The target was bacterial translation initiation factor IF-1.

Target sequence: MANNPLTEANGVVTEALPNTQFRVKLEDGREILAHLGGKMRLYHIKVMPGDNVRLQLSPYDDKGRITFRLK

Starting antibody Fv, numbered sequentially along each chain: VH: QVQLVQSGAEVKKPGASVKVSCKASGYTFTEYVMEWVRQAPRQGLEWMGLILPEDGTPRLNQKFKDRVTMTRDTSTSTVYMELSSLRSEDTAVYYCARFDFPYGMDYWGQGTLVTVSS VL: DIVMTQTPLSLSVTPGQPASISCRSSQSLVDEYGEIGLYWYLHKPGQPPQLLIYEASNRASGVPDRFSGSGSGTDFTLKISRVEAEDVGVYYCMQALELPYTFGGGTKVEIK

Predicted starting complex, target first:
Amino acid sequence: MANNPLTEANGVVTEALPNTQFRVKLEDGREILAHLGGKMRLYHIKVMPGDNVRLQLSPYDDKGRITFRLK
Amino acid sequence: QVQLVQSGAEVKKPGASVKVSCKASGYTFTEYVMEWVRQAPRQGLEWMGLILPEDGTPRLNQKFKDRVTMTRDTSTSTVYMELSSLRSEDTAVYYCARFDFPYGMDYWGQGTLVTVSS
Amino acid sequence: DIVMTQTPLSLSVTPGQPASISCRSSQSLVDEYGEIGLYWYLHKPGQPPQLLIYEASNRASGVPDRFSGSGSGTDFTLKISRVEAEDVGVYYCMQALELPYTFGGGTKVEIK
């Protein structure tokens, strides 16, 4: 975690949406809209409802970037 | 704390193979991509490929595709890079590095010198 | 493959003076989400490379604020506001927008 560890979060994917977007329930109870980070595409990592994910959160709204799939 | 410890230096003859190991500790091994980068004498850095440690899927630089194999052992948290049909231009220091997306290659192994002597 | 071109090849800098390193890519490093696949590394003598800057402008953990990155598209700059003896080494830009990842040729920074 490089600049701001408080912007990183874990969550569980609750819904898959069009255009590689997802609803994710965070550990703090919030539900947010997230997209796959660009390198997930390079790695060919797919995400499904029920998956645990790591995210980088936007400081300005309830949106995020999924940065990795966890087990 | 995160640590990547590589196997020791190797001296090989042309046409042989070398297998370099990279043992990870201090983090959950399967949650980060492992990369391999080399540097030949008086040369820049060159990316060789990566491996997804959970399922072992590699993504290889096409330059090395027929000669490089990347594997891992999740029980020992270790990644391996094997380079075959060695040539003198393969003499280099080989590094493993963890890629923490989106932050980059944040932790590197100490490097393994491989010398291919004609 | 994306070609990364660094200038200058070397810098000799008086301690406390600024340094500036340029990196150009053969194509835009901005992806469809606006993320920038440009990274800076420092390779000090006797050590493995270390991450300095991620996504063009963000300092990695533990990197002093005298280091700053800027740029978007194809033109990128690393600046060191006041060069110190510990900053000696070879600086590399790297693109991680697409595979294979490719590095610039490196810029050697020395103390004068």
């Amino acid at each position: 975690m490089a600049n701001n560890p408080l912007t990183e979060a874990n969550g569980v994917v609750t819904e898959a949406l069009p255009n590689t977007q997802f609803r994710v329930k965070l550990e703090d109870g919030r539900e947010i809209l997230a997209h796959l980070g660009g390198k997930m595409r390079l790695y060919h990592i797919k995400v499904m409802p029920g998956d645990n994910v790591r995210l980088q959160l936007s400081p300005y709204d309830d949106k995020g970037r999924i940065t990795f799939r966890l087990k | 704390q995160v640590q990547l410890v590589q196997s020791g230096a190797e001296v090989k003859k042309p046409g042989a193979s070398v297998k370099v190991s990279c043992k990870a500790s201090g983090y959950t091994f399967t949650e980060y991509v492992m990369e391999w980068v080399r540097q030949a004498p008086r040369q820049g850095l060159e990316w060789m490929g990566l491996i997804l440690p959970e399922d072992g899927t590699p993504r290889l630089n096409q330059k090395f595709k027929d000669r490089v194999t990347m594997t891992r052992d999740t029980s020992t948290s270790t990644v391996y890079m094997e380079l075959s049909s060695l040539r003198s231009e393969d003499t280099a220091v080989y590094y493993c590095a963890r890629f923490d997306f989106p932050y980059g290659m944040d932790y590197w192994g100490q490097g393994t010198l491989v010398t291919v002597s004609s | 493959d994306i070609v990364m071109t660094q200038t200058p090849l070397s810098l000799s800098v008086t301690p406390g003076q600024p340094a500036s390193i340029s990196c150009r890519s053969s194509q835009s490093l901005v992806d469809e989400y606006g993320e920038i696949g440009l990274y800076w590394y420092l390779h000090k003598p006797g050590q493995p490379p270390q991450l300095l800057i991620y996504e063009a402008s963000n300092r990695a953990s533990g990197v002093p604020d005298r280091f700053s990155g800027s740029g978007s598209g194809t033109d990128f700059t690393l600046k060191i506001s006041r060069v110190e003896a510990e900053d000696v080494g070879v600086y590399y830009c790297m693109q991680a927008l697409e595979l294979p990842y490719t590095f610039g040729g490196g810029t050697k920074v020395e103390i004068k």

All structures and binding outcomes here are predictions, with no experimental measurements behind them.

## Mutant 1: two heavy-chain acids

The first mutant combined heavy-chain E31→L + D100→K. E31 had made a backbone hydrogen bond to target R54 and touched target L70, while D100 had formed a salt bridge with R54 near the like-charged target E8. The binder bearing this pair was predicted to underperform the baseline, here the starting design. No reliable pose emerged. Lysine may have suited E8 but repelled R54.

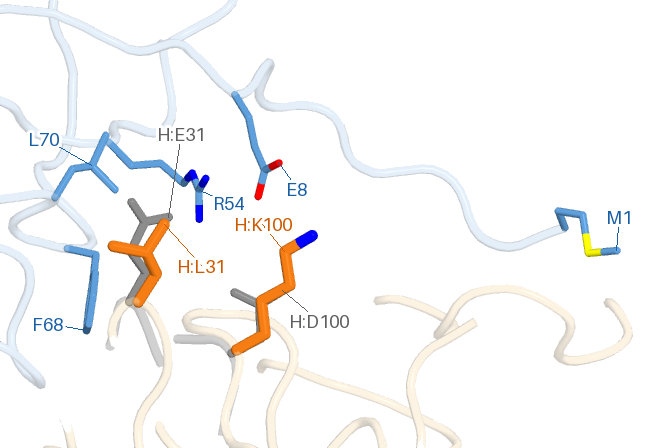
Heavy-chain E31→L + D100→K, with old side chains in gray, new ones in orange, and target residues including E8, R54 and L70 in blue. Throughout, dashed lines are the polar contacts of just the one model drawn; only those that persist from model to model count as bonds in the text.

## Mutant 2: charges in CDR-H2

Heavy-chain E54→H + R59→Y replaced a glutamate lying against target K71 and an arginine hydrogen-bonded to target H44 and the backbone of target Y43. Predicted affinity diminished versus the baseline. The complex could not be modelled with confidence, but tyrosine probably could not reproduce arginine's hydrogen bonds.

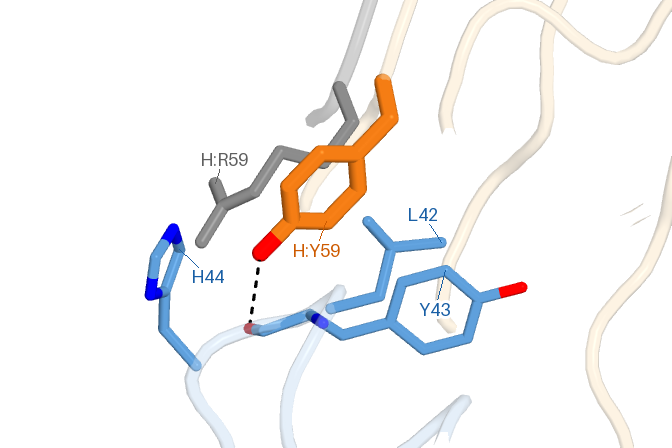
Heavy-chain R59→Y beside target L42, Y43 and H44.

## Mutant 3: three loops

Heavy-chain R59→T came with light-chain E55→Y + L97→Q. R59 had bonded to target Y43 and H44, E55 had paired with target R65, and L97 had grazed target L42. In the predictions, this mutant seemed to bind less strongly than the baseline. Its placement was uncertain, and losing the polar contacts of either R59 or E55 could have been responsible.

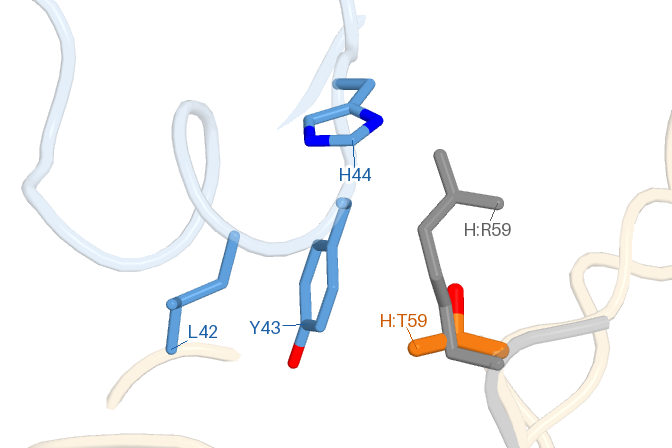
Heavy-chain R59→T, laid onto the baseline's pose, near target L42, Y43 and H44.

## Mutant 4: two aromatic rings

Heavy-chain F99→I + light-chain Y101→L removed two rings. F99 had rested on target K39, while Y101 had only brushed target K39, L42 and Y43. When binding was computed, the mutant bound more strongly than the baseline, and both substitutions were carried forward.

I99 lay against target Y43, and L101 remained marginal. Heavy-chain E31 shifted from target R54 and L70 to F68 and K71. Smaller side chains may have let the interface resettle, though neither substitution was tested alone.

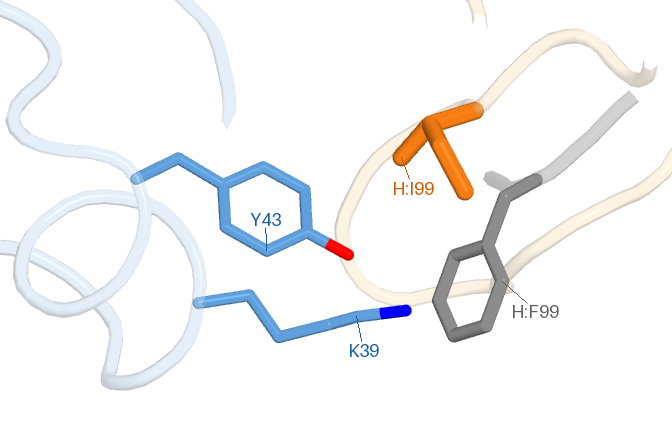
Heavy-chain F99→I with target K39 and Y43.

## Mutant 5: position 31 of each chain

Heavy-chain E31→K + light-chain D31→Y replaced two acids. E31 had touched target F68 and K71, bonding to the latter's backbone, and D31 formed a salt bridge with target R41 in the baseline. The binder bearing both was predicted to perform like the baseline, which was kept.

K31 still touched F68 and bonded to the backbone of target L70, while Y31 met target G38. Either the two charges were dispensable or the new contacts offset their loss.

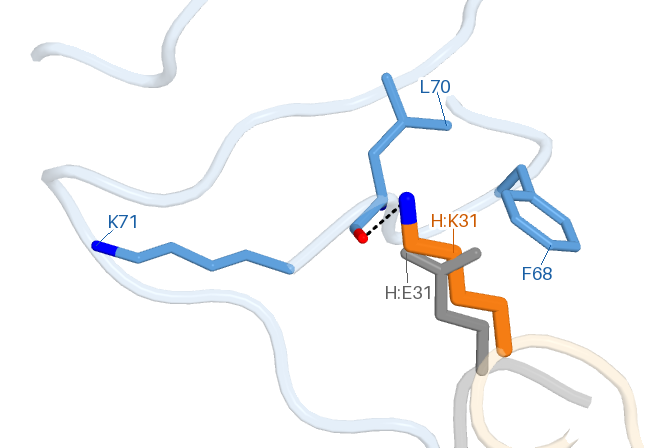
Heavy-chain E31→K with target F68, L70 and K71.

## Mutant 6: partners of two arginines

Heavy-chain D100→E + light-chain E55→V altered the salt-bridge partners of target R54 and R65, respectively. Predicted affinity fell far below the baseline's, and no dependable pose was found. Valine could not pair with R65, and the longer glutamate may have fitted poorly despite keeping its charge.

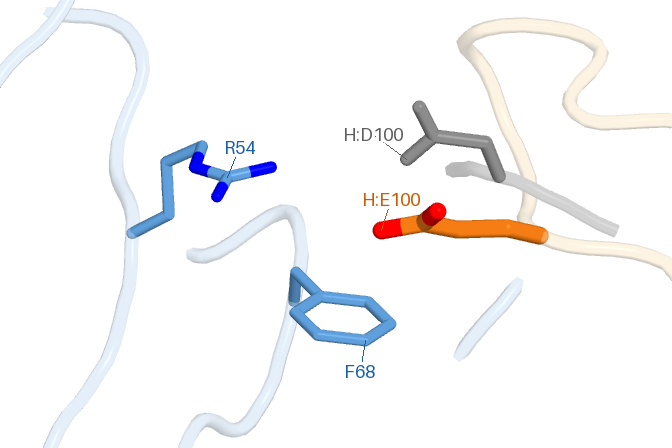
Heavy-chain D100→E near target R54 and F68.

## Mutant 7: CDR-H2 and CDR-L1

Next came heavy-chain E54→S + light-chain Y33→E. In the baseline, E54 paired with target R69, and Y33 lay against target H35 and R41. The modelled mutant appeared to bind less strongly than the baseline.

S54 made no lasting contact, whereas E33 still reached both H35 and R41. The missing salt bridge, the loss of a broad aromatic surface, or both may have been the cost.

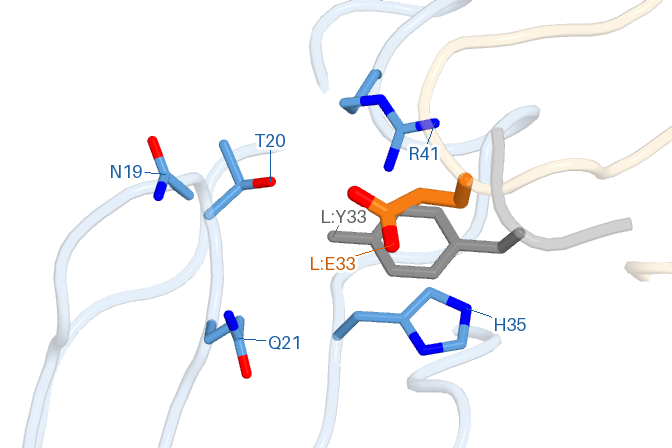
Light-chain Y33→E among target N19, H35 and R41.

## Mutant 8: two light-chain glutamates

Light-chain E32→Y + E98→I changed, respectively, a salt-bridge partner of target R41 and a residue just reaching target L42. Binding was computed to be weaker than the baseline's. Y32 found no steady partner and I98 stayed peripheral, making the lost pairing with R41 the likelier cause.

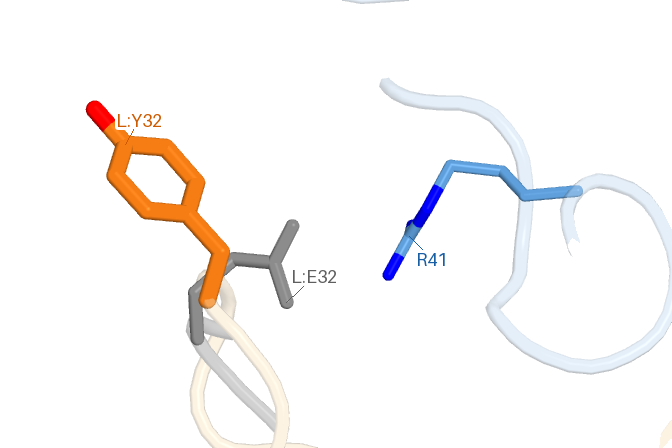
Light-chain E32→Y beside target R41.

## Mutant 9: an exchange within CDR-L1

Light-chain D31→Y + Y33→E swapped the places of an acid and a ring. D31 had paired with target R41, and Y33 had touched target H35 and R41. The binder bearing this exchange was predicted to underperform the baseline.

Y31 met target G38, while E33 kept H35, bonded to the G38 backbone and formed a salt bridge with R41. These plausible contacts did not explain the result, although Y33→E had now appeared in two lower-ranked mutants.

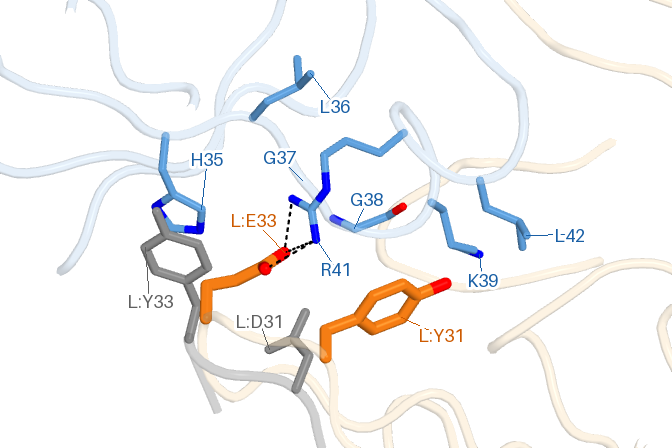
Light-chain D31→Y + Y33→E around target H35, G38 and R41.

## Mutant 10: charge and length

Heavy-chain E54→K accompanied light-chain E35→D + A96→K. E54 had paired with target R69, E35 had held target R65 and the backbone of target G38, and A96 had touched target K39. Predicted affinity diminished sharply versus the baseline.

With no trustworthy pose, the reasons were conjectural. Both lysines would have faced positive charges, and aspartate may have been too short to hold both of glutamate's partners.

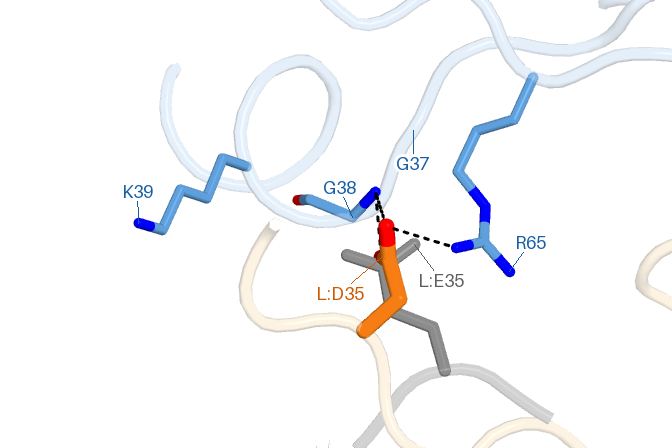
Light-chain E35→D near target G37, G38, K39 and R65.

## Mutant 11: the first loop of each chain

Heavy-chain E31→V + light-chain Y33→S shortened two side chains. E31 had contacted target F68 and K71, and Y33 target H35 and R41. By prediction, this mutant seemed to bind more strongly than the baseline, and it became the new one.

V31 nestled against target F68 and L70, S33 hydrogen-bonded to R41, and heavy-chain F101 also reached F68. Valine plausibly suited that nonpolar patch, but its share could not be separated from serine's.

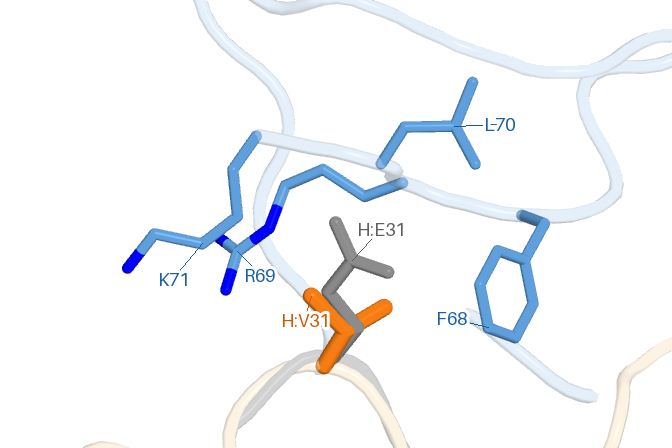
Heavy-chain E31→V alongside target F68, R69, L70 and K71.

## Mutant 12: CDR-H3 and CDR-L1

Heavy-chain I99→D + P102→N came with light-chain S33→Y. I99 by now only skimmed target K39, Y43 and F68, P102 touched target T67, and S33 bonded to target R41. Computed binding was stronger than the baseline's, and all three substitutions were kept.

D99 formed a salt bridge with K39 and a hydrogen bond with Y43. N102 met target G37 and R65, while the restored Y33 lay on target H35 and R41 and bonded to the backbone of target N19. Aspartate probably helped by giving K39 a countercharge that no hydrophobic residue could supply.

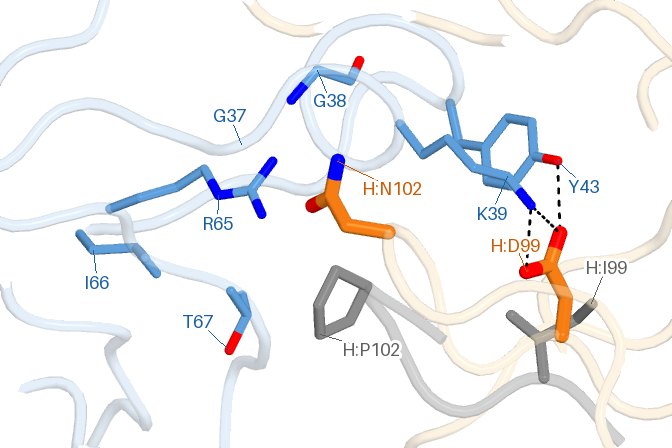
Heavy-chain I99→D + P102→N with target G37, K39, Y43, R65 and T67.

## Mutant 13: three heavy-chain positions

The substitutions were heavy-chain Y32→E + D100→T + Y103→R. Y32 had rested on target F68, which D100 now merely grazed, and Y103 had hydrogen-bonded to target E8 and Q56. The binder bearing them was predicted to underperform the baseline.

E32 still touched F68, T100 had no stable partner, and R103 paired with E8 but not Q56. One salt bridge may not have made up for tyrosine's two partners.

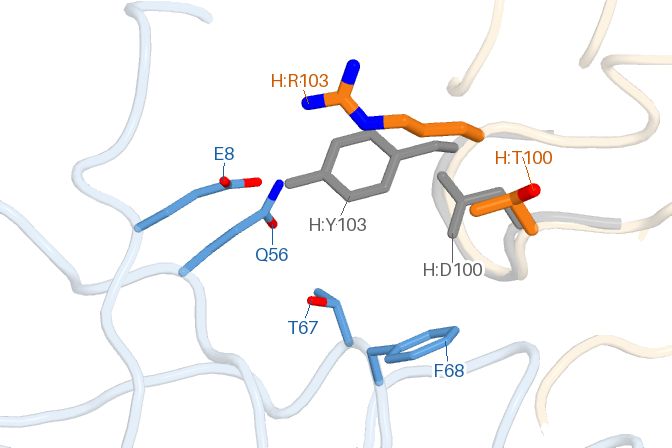
Heavy-chain D100→T + Y103→R near target E8, Q56 and F68.

## Mutant 14: a tyrosine and two acids

Heavy-chain Y103→H was joined by light-chain E55→P + E98→G. Y103 had bonded to target E8 and Q56, E55 had paired with target R65, and E98 had brushed target L42. Predicted affinity dropped below the baseline's.

Neither H103 nor P55 held a steady contact, G98 stayed marginal, and heavy-chain D99 lost its hydrogen bond to target Y43. The combined loss of polar contacts was the likely cause.

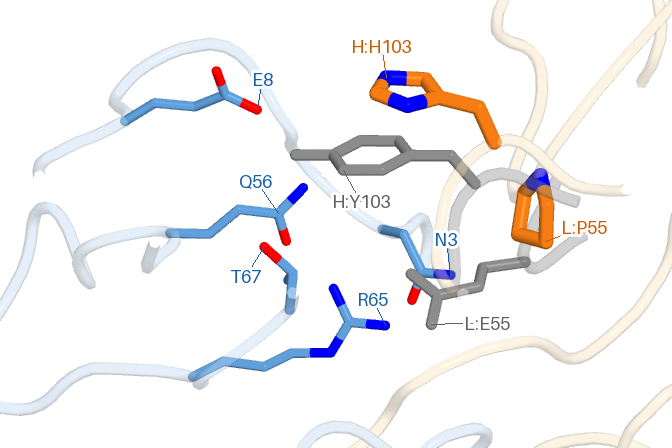
Heavy-chain Y103→H + light-chain E55→P with target E8, Q56 and R65.

## Mutant 15: two CDR-L1 positions

Light-chain E32→Q + Y39→V replaced an acid paired with target R41 and a ring lying against target K39. The modelled mutant appeared to bind far less strongly than the baseline.

Q32 scarcely reached R41, V39 had no steady contact, and light-chain A96 also lost K39. Because glutamine nearly matches glutamate in shape, charge probably mattered at position 32, while looser packing around K39 may have deepened the loss.

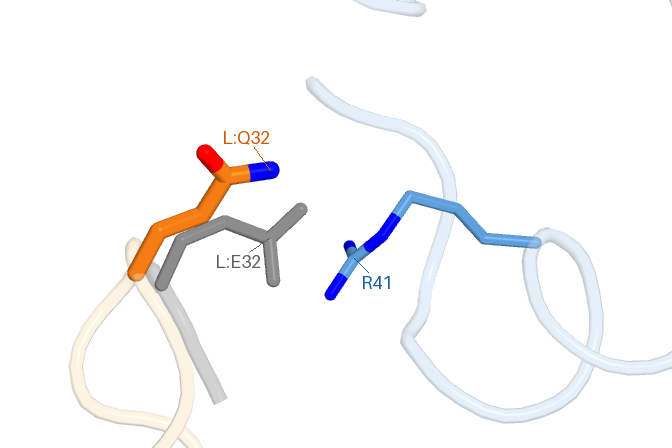
Light-chain E32→Q beside target R41.

## Mutant 16: an acid on each chain

Heavy-chain D99→F + light-chain E35→D revisited two positions. D99 had engaged target K39 and Y43, while E35 had bonded to target H35, R65 and the G38 backbone. Binding was computed to be much weaker than the baseline's.

F99 touched K39 and Y43 without polar bonds, and D35 kept only R65. Light-chain Y39 and E55 formed new bonds to K39, apparently without compensating. Both the charge at 99 and the reach at 35 may have mattered.

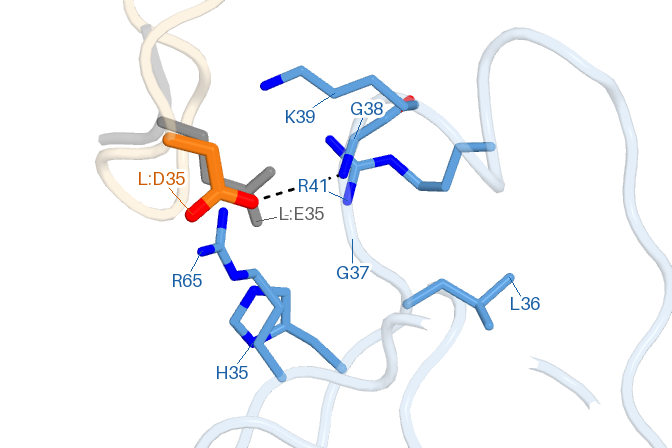
Light-chain E35→D among target H35, G38 and R65.

## Mutant 17: a proline and a hydroxyl

Heavy-chain V33→P + F101→Y altered two neighbours of target Y43. F101 had also touched target K39, M40, I45 and F68, with a backbone hydrogen bond to K39. The binder bearing this pair was predicted to outperform the baseline, and it was carried forward.

Both new residues kept the same partners, and hydrogen bonds to target H44 and N19 were lost elsewhere, so the contacts did not explain the gain. Proline may have stiffened its loop.

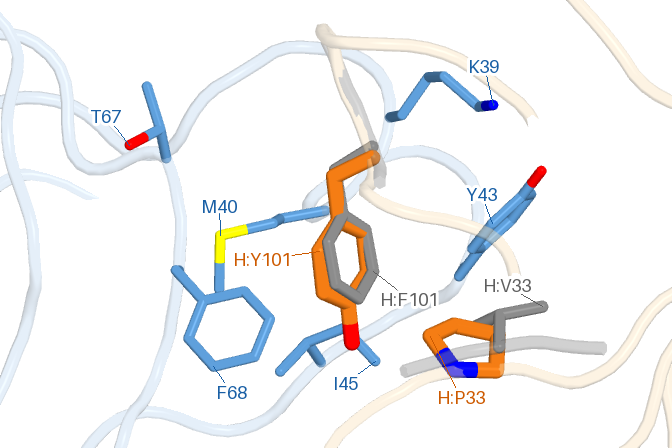
Heavy-chain V33→P + F101→Y with target K39, M40, Y43, I45 and F68.

## Mutant 18: size and polarity

Heavy-chain V31→M + Y101→D came with light-chain E35→W. V31 had touched target F68, Y101 had spanned target K39, M40, Y43, I45 and F68, and E35 had bonded to target H35, G38 and R65. Predicted affinity diminished greatly versus the baseline.

M31 touched F68 and target L70. D101 kept only K39 and a bond to the M40 backbone, while W35 lay against G38, K39 and R65 without polar bonds. Losing the ring's packing and the glutamate's bonds probably outweighed anything methionine added.

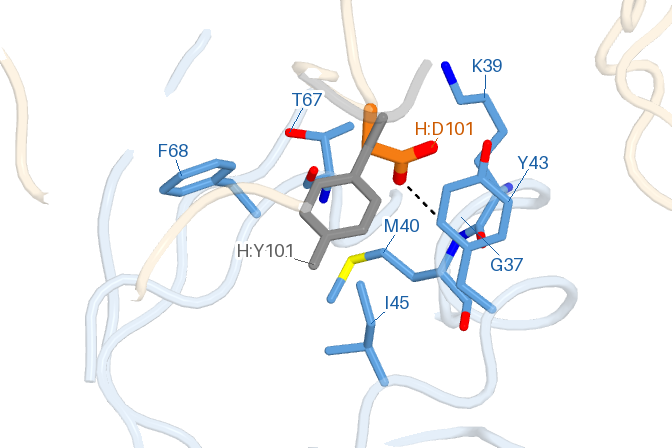
Heavy-chain Y101→D amid target K39, M40, Y43, I45 and F68.

## The resulting design

Mutant 17 was the best overall, with predicted binding far stronger than the starting design's. It carried heavy-chain E31→V + V33→P + F99→D + F101→Y + P102→N and light-chain Y101→L.

Final sequence: VH: QVQLVQSGAEVKKPGASVKVSCKASGYTFTVYPMEWVRQAPRQGLEWMGLILPEDGTPRLNQKFKDRVTMTRDTSTSTVYMELSSLRSEDTAVYYCARDDYNYGMDYWGQGTLVTVSS VL: DIVMTQTPLSLSVTPGQPASISCRSSQSLVDEYGEIGLYWYLHKPGQPPQLLIYEASNRASGVPDRFSGSGSGTDFTLKISRVEAEDVGVYYCMQALELPLTFGGGTKVEIK

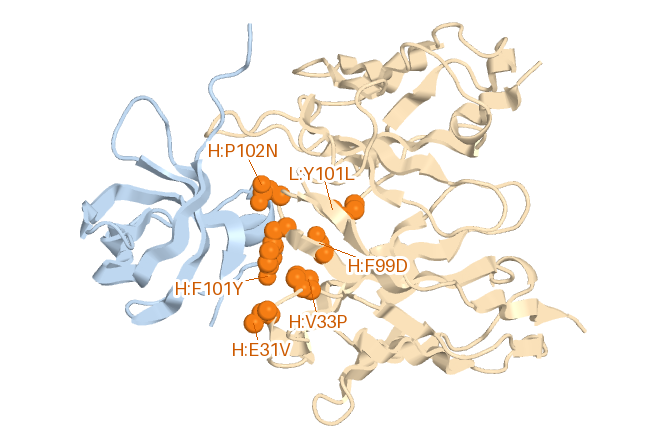
The whole final complex, with the target in pale blue, the binder in pale orange and side chains that differ from the start as orange spheres.

## What the target wanted

Because substitutions always came in groups, preferences at single positions remained inferences. The predictions favored an aromatic ring at heavy-chain 101, spread across target K39, M40, Y43, I45 and F68. Heavy-chain V31, Y32, P33, L50 and L52 extended the packing over this largely nonpolar patch.

They also favored acids facing the target's basic residues: heavy-chain D99 for K39, heavy-chain E54 for R69, light-chain E32 for R41, and light-chain E35 and E55 for R65. At light-chain 35, glutamate reached target H35 and G38 where aspartate did not. Hydrogen bonds from heavy-chain R59 to the target Y43 backbone, and from heavy-chain Y103 to target E8 and Q56, added further anchors. There was more latitude at light-chain 31, and at light-chain 33, where serine and tyrosine each appeared in improved mutants but glutamate did not.

The predictions went against mutants that neutralized or reversed the anchoring acids, shortened light-chain E35, replaced heavy-chain R59 or Y103, or removed the rings at heavy-chain 101 and light-chain 39.